A nanobody against the helix and strand face of an MPN domain

The surface this nanobody covered, on an MPN domain-containing protein from Bacillota, was made of a helix and a neighbouring set of strands and loops. The helix presented leucines among charged and polar side chains, while the strands offered small hydrophobic patches and exposed backbone.

Target sequence: MASGTTCGAPCSPRAAEPVRPYGRGGPDVSAQRRLVIGRRLLQQVLEHCLEEKPLEACGILAGKQGVVTSAFATDNARRSTVLYEVDPEQQGEALRRIAERGEELLGIYHSHPKAPAVPSQSDIAQAVHYPDAIRLIVSLDGPTEVGAFRIADGRVEEVPLQVLERLGGDFCDLRGWRG

Starting nanobody: QVQLVESGGGLVQPGGSLRLSCAASGSNFRYRSMGWYRQAPGKQRELVAHITSGGSAEYADSVKGRFTISRDNAKNTVYLQMNSLKPEDTAVYYCNEEFRIWTPSGSFLGTFYGSWGQGTQVTVSS

Residues are numbered sequentially along each chain, without an antibody numbering scheme. All structures and all changes in binding were computed predictions, and none was checked by experiment.

At the start, the binder's CDR3 spanned the site. Its Phe99, Phe112 and Tyr113 met the target helix between Arg39 and Leu50, while Ile101, Trp102 and Pro104 lay along the target segment from Thr144 to Gly147.

The first mutant put methionine in place of Phe99 in CDR3, and was expected to enhance affinity. The phenylalanine had rested against target Leu50, whereas methionine only grazed Leu50 and Thr144. A flexible hydrophobic chain may have fitted between helix and loop more easily than a rigid ring. This became the best design so far.

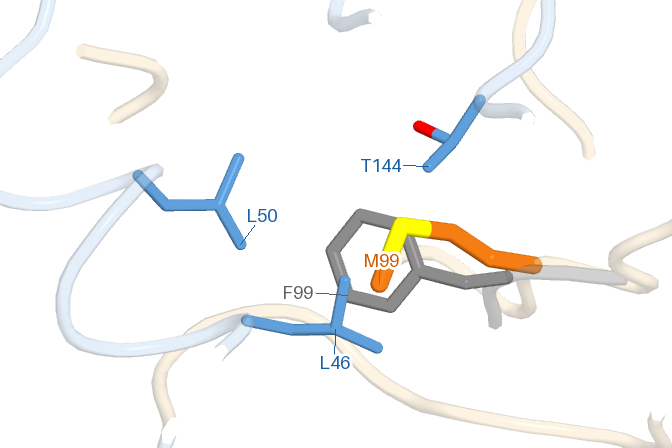
Methionine in place of Phe99 near target Leu46, Leu50 and Thr144, with the old side chain gray, the new one orange and target residues blue. Only one of the repeated predictions is pictured each time, with dashes for its possible hydrogen bonds; the discussion ignores those that don't recur across predictions.

Serine in place of Phe112, later in CDR3, was expected to reduce affinity greatly. The ring had covered target Arg39, Leu42, Gln43 and Leu46, and without it the binder could not be placed reliably. A small hydroxyl side chain presumably could not cover that much helix.

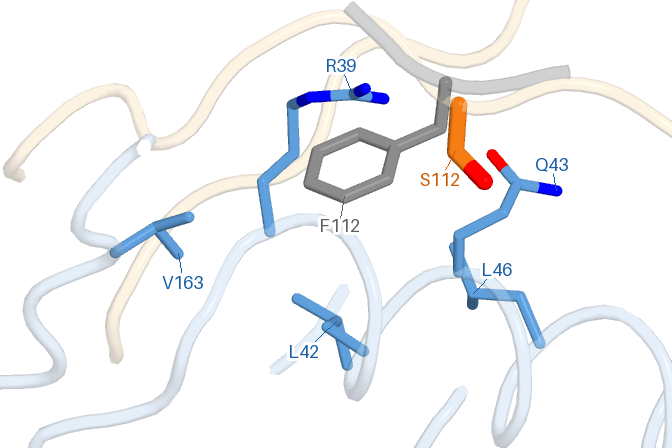
Serine in place of Phe112, laid onto the earlier pose, with target Arg39, Leu42, Gln43 and Leu46.

Next door, serine in place of Thr111 was expected to enhance affinity. Threonine had only brushed target Arg39, but serine made a backbone hydrogen bond to it. Binder Gln1 also gained a hydrogen bond to Glu47, and Asn28 bonded to the backbone of Leu50 and Glu51. In exchange, binder Ile101, Ser105 and Leu109 lost contact with target Glu145, Glu158 and Leu161, respectively. Removing a methyl group apparently let the binder settle toward the helix, and the edit was carried forward.

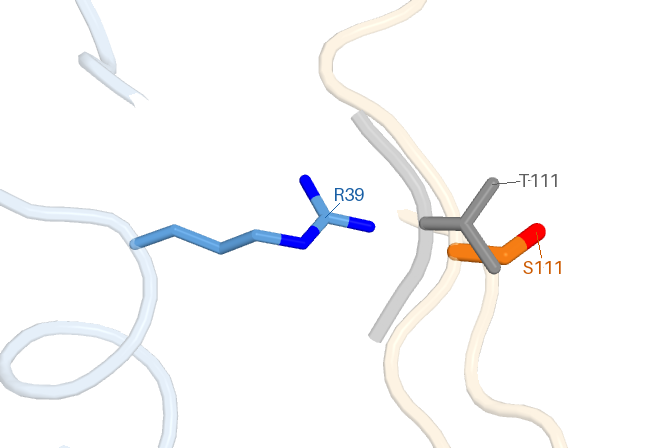
Serine in place of Thr111, beside target Arg39.

With leucine in place of Thr103 in CDR3, affinity was expected to stay about the same. Threonine had skimmed target Glu145 and Val146; leucine reached Leu161, and binder Phe112 picked up Leu46. The added hydrophobic contact brought no clear benefit, so threonine stayed.

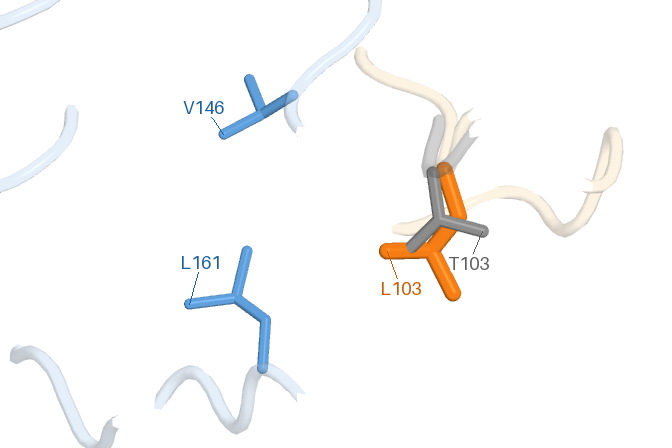
Leucine in place of Thr103, with target Val146 and Leu161.

In CDR1, tyrosine in place of Arg32 was expected to reduce affinity sharply. Arginine had formed a salt bridge with target Glu47 while lying against Leu50, and tyrosine kept only the Leu50 contact. The recently gained Gln1 and Asn28 hydrogen bonds went too, despite new leucine contacts from binder Tyr31 and Phe112. The positive charge probably secured this end of the interface.

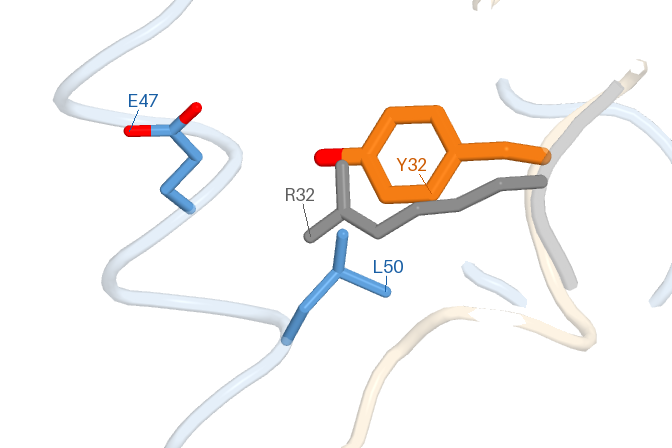
Tyrosine in place of Arg32, with the old binder laid onto the new pose, near target Glu47 and Leu50.

Leucine in place of Pro104, in the middle of CDR3, was also expected to reduce affinity greatly. Proline had sat against target Ala117, Val118 and Gly147. Leucine kept the first two, traded Gly147 for Phe149 and added a backbone hydrogen bond with Val146, but binder Arg32 lost Leu50 and Ile101 lost Val146. Proline's compact, rigid ring may have held the loop in a shape that suited its neighbours.

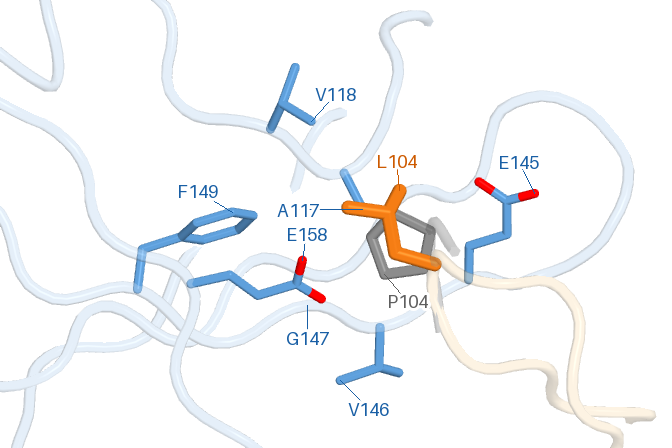
Leucine in place of Pro104, among target Ala117, Val118, Val146, Gly147 and Phe149.

The mutant with tyrosine in place of Ile101 in CDR3 was expected to reduce affinity. Isoleucine had touched target Leu46, Thr144 and Val146, and tyrosine added Leu42. Binder Phe112, however, lost Arg39 and Leu42 while gaining Leu46, which suggested that the two rings competed for space.

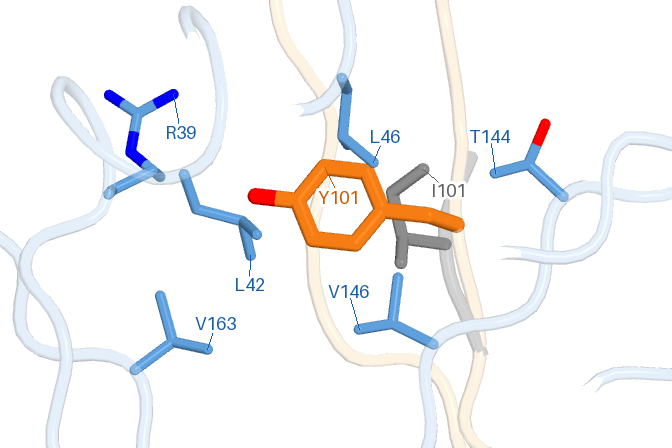
Tyrosine in place of Ile101, with target Leu42, Leu46, Thr144 and Val146.

A return to CDR3 position 111, with leucine in place of Ser111, was expected to reduce affinity. The backbone hydrogen bond to target Arg39 faded to a glancing contact, the Gln1 and Asn28 bonds disappeared, and the old contacts with Glu145, Glu158 and Leu161 returned. Like threonine, leucine seemed too bulky to allow the arrangement seen with serine.

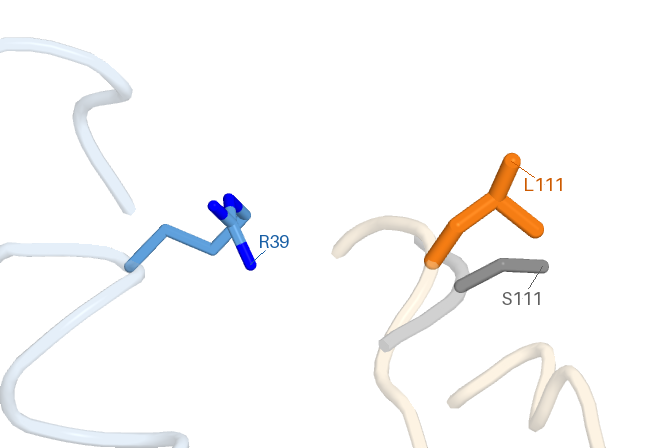
Leucine in place of Ser111, beside target Arg39.

Glutamine in place of Trp102 in CDR3 was expected to reduce affinity. Both residues made backbone hydrogen bonds with target Thr144 and Val146, but tryptophan had also leaned on Pro143, whereas glutamine lay against Glu145. Since the backbone pairing survived, the cost probably came from losing the broad ring against the proline.

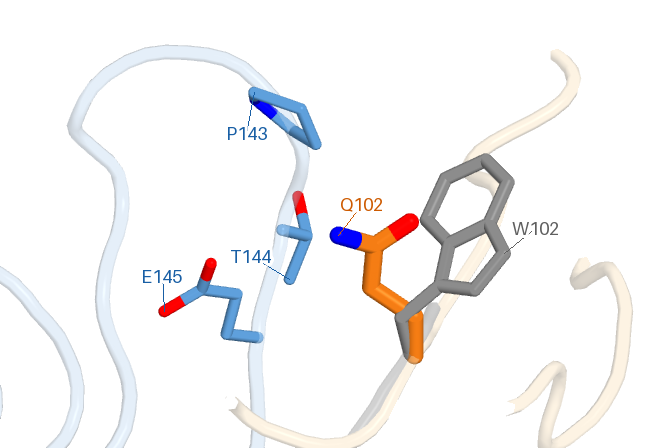
Glutamine in place of Trp102, with target Pro143, Thr144 and Glu145.

For glycine in place of Phe112, the expectation was greatly reduced affinity. The ring's contacts with target Arg39, Leu42 and Gln43 vanished, glycine found no lasting partner, and the binder adopted a different pose. As with serine, this pointed to the ring as an anchor for CDR3.

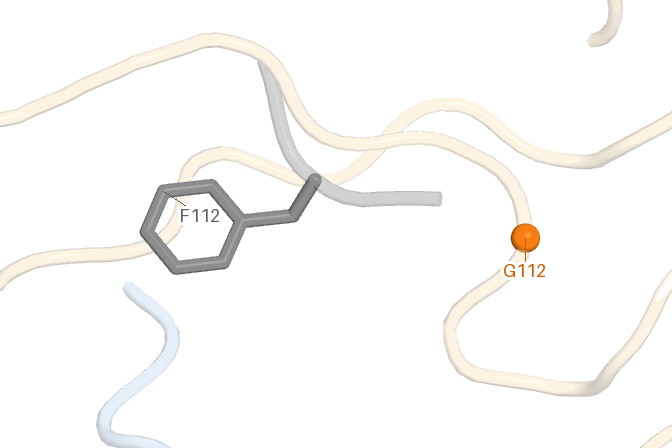
Glycine in place of Phe112, with the old binder laid onto the new pose and no target residue close enough to draw.

Glycine in place of Arg100 in CDR3 was expected to reduce affinity. Either residue made only marginal contact with target Thr144, so direct interactions did not explain the result. The Gln1 and Asn28 bonds to the helix again gave way to the old strand contacts, perhaps because the loop had changed shape.

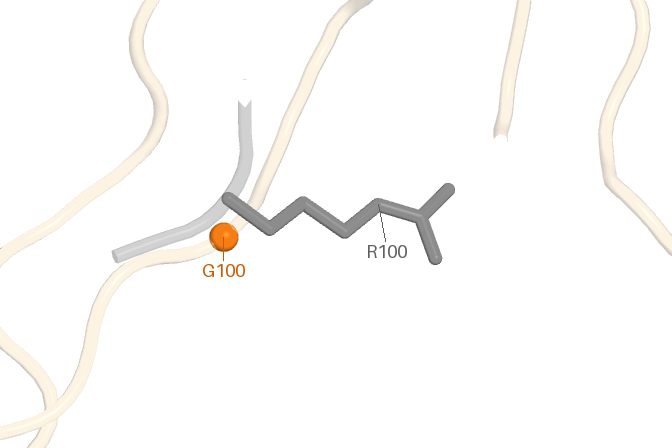
Glycine in place of Arg100, with no target residue close enough to draw.

Isoleucine in place of the same Arg100 was expected to reduce affinity severely. It too only grazed target Thr144, but the pose shifted, and binder Gln1 lost Glu47, Asn28 lost the Lys53 backbone and Arg32 lost Leu50. Neither a flexible nor a branched hydrophobic residue could substitute, so arginine may have supported the binding geometry indirectly.

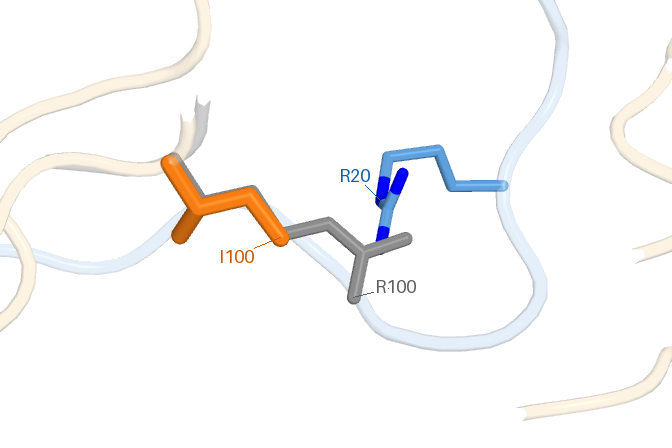
Isoleucine in place of Arg100, with the old binder laid onto the new pose, near target Arg20.

Asparagine in place of Gly110 in CDR3 was expected to reduce affinity by a wide margin. A faint contact with target Arg39 became a faint one with Val163, and binder Arg32 came off Leu50. These small changes hardly accounted for the outcome; the loop may have needed a backbone conformation most accessible to glycine.

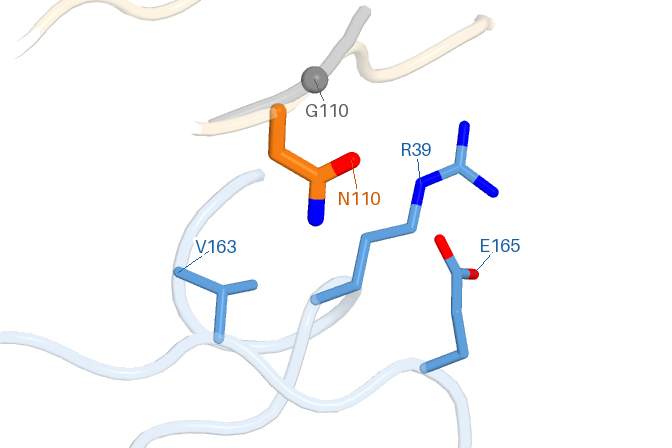
Asparagine in place of Gly110, with target Arg39, Val163 and Glu165.

Back in CDR1, asparagine in place of Ser33 was expected to enhance affinity. Neither residue touched the target consistently, so the contacts offered no explanation, although an effect on neighbouring Arg32 or on loop shape was conceivable. The edit joined Met99 and Ser111 in the best design so far.

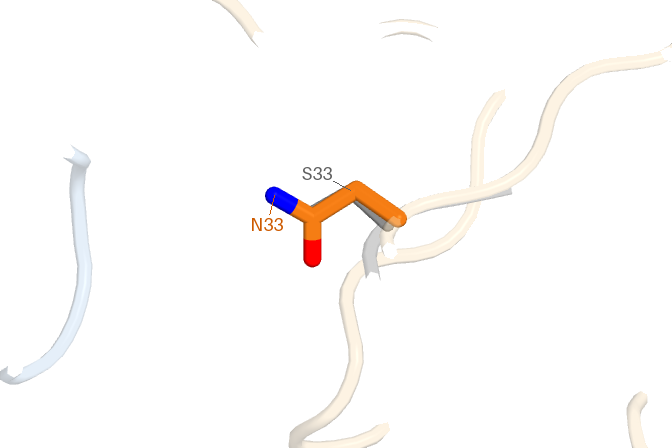
Asparagine in place of Ser33, with no target residue close enough to draw.

The mutant carrying valine in place of Ile101 was expected to enhance affinity. Valine kept isoleucine's contacts with target Thr144 and Val146 but no longer reached Leu46. Taken with the tyrosine result, this suggested a tight space where a shorter side chain eased the fit. Valine was carried forward.

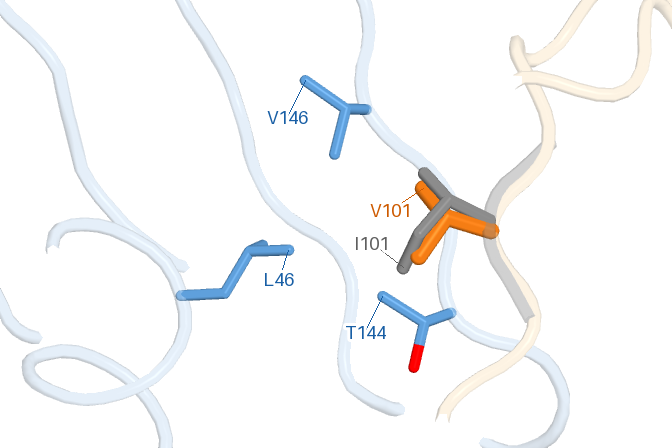
Valine in place of Ile101, with target Leu46, Thr144 and Val146.

Leucine in place of that Val101 was expected to reduce affinity. It added target Leu46 and Glu145 to valine's contacts with Thr144 and Val146. Touching more of the target again failed to help, consistent with crowding by anything larger than valine.

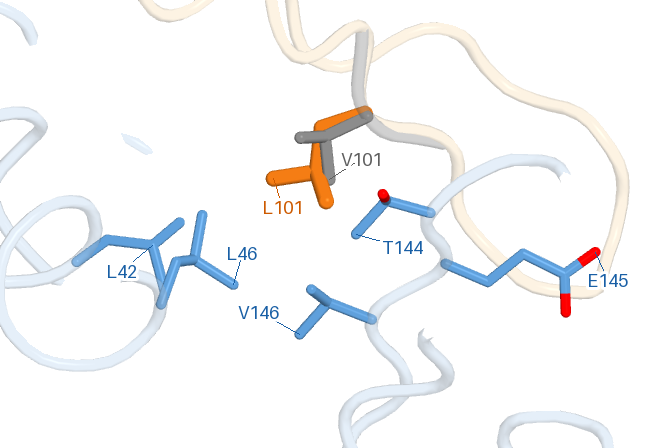
Leucine in place of Val101, with target Leu46, Thr144, Glu145 and Val146.

With glutamine in place of Phe112, affinity was expected to be greatly reduced. The ring had been lying across target Arg39, Leu42, Gln43 and Leu46, and the mutant had no dependable placement. A longer polar chain did no evident good where serine and glycine had failed, suggesting a need for broad hydrophobic surface.

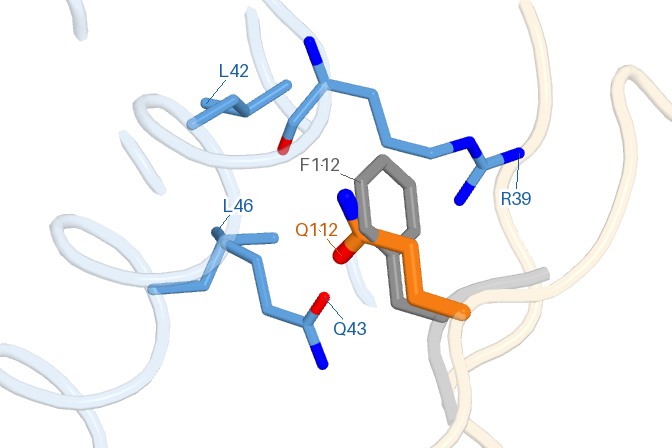
Glutamine in place of Phe112, laid onto the earlier pose, with target Arg39, Leu42, Gln43 and Leu46.

Valine in place of Leu109 in CDR3 was expected to leave affinity essentially unchanged. Leucine had lightly touched target Arg39, Val146, Leu161 and Val163, and valine retained only Arg39 and Val163. The lost contacts apparently mattered little, and leucine stayed.

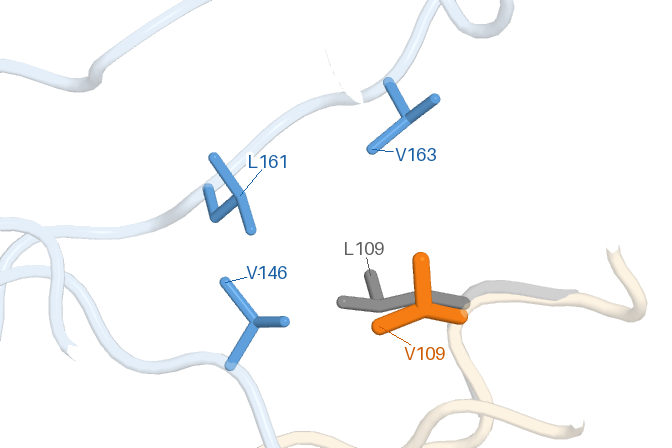
Valine in place of Leu109, with target Val146, Leu161 and Val163.

The best design overall combined Asn33, Met99, Val101 and Ser111. Its interface was modelled with confidence, and it was expected to have much higher affinity than the starting nanobody.

Final nanobody: QVQLVESGGGLVQPGGSLRLSCAASGSNFRYRNMGWYRQAPGKQRELVAHITSGGSAEYADSVKGRFTISRDNAKNTVYLQMNSLKPEDTAVYYCNEEMRVWTPSGSFLGSFYGSWGQGTQVTVSS

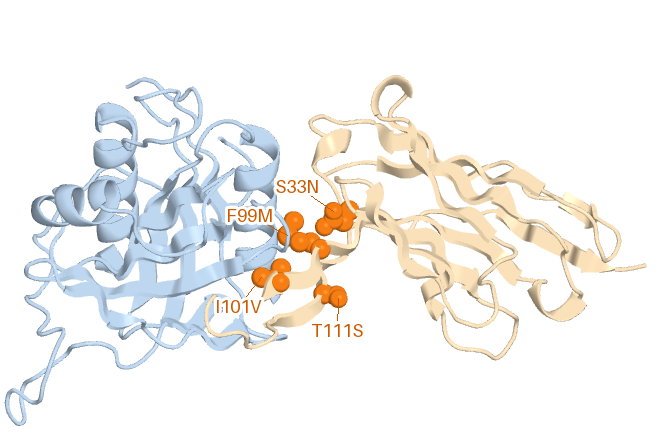
The final complex, with the target pale blue, the binder pale orange and side chains that differ from the start as orange spheres.

Along the target helix, the predictions favored a large hydrophobic ring at binder position 112, covering Arg39, Leu42, Gln43 and Leu46, and an arginine at 32 to pair with Glu47. They preferred flexible methionine at 99, which ended up against Leu46, Leu50 and Thr144, and small serine at 111, whose backbone bonded to Arg39. Hydrogen bonds from binder Gln1, Asn28 and Tyr113 completed this side. Binder Glu97 remained close to the like-charged Glu47, a possible liability that went untested.

Along the strands and loops, the predictions favored compact valine at 101, tryptophan at 102 against target Pro143 with its backbone paired to Thr144 and Val146, and proline at 104 against Ala117 and Gly147. Arg100, Gly110 and Asn33 were preferred despite little or no target contact, while the edits at 103 and 109 made little difference. The things to avoid, on these predictions, were extra bulk at 101, 104, 110 or 111, loss of either arginine, and small or polar replacements for the rings at 102 and 112.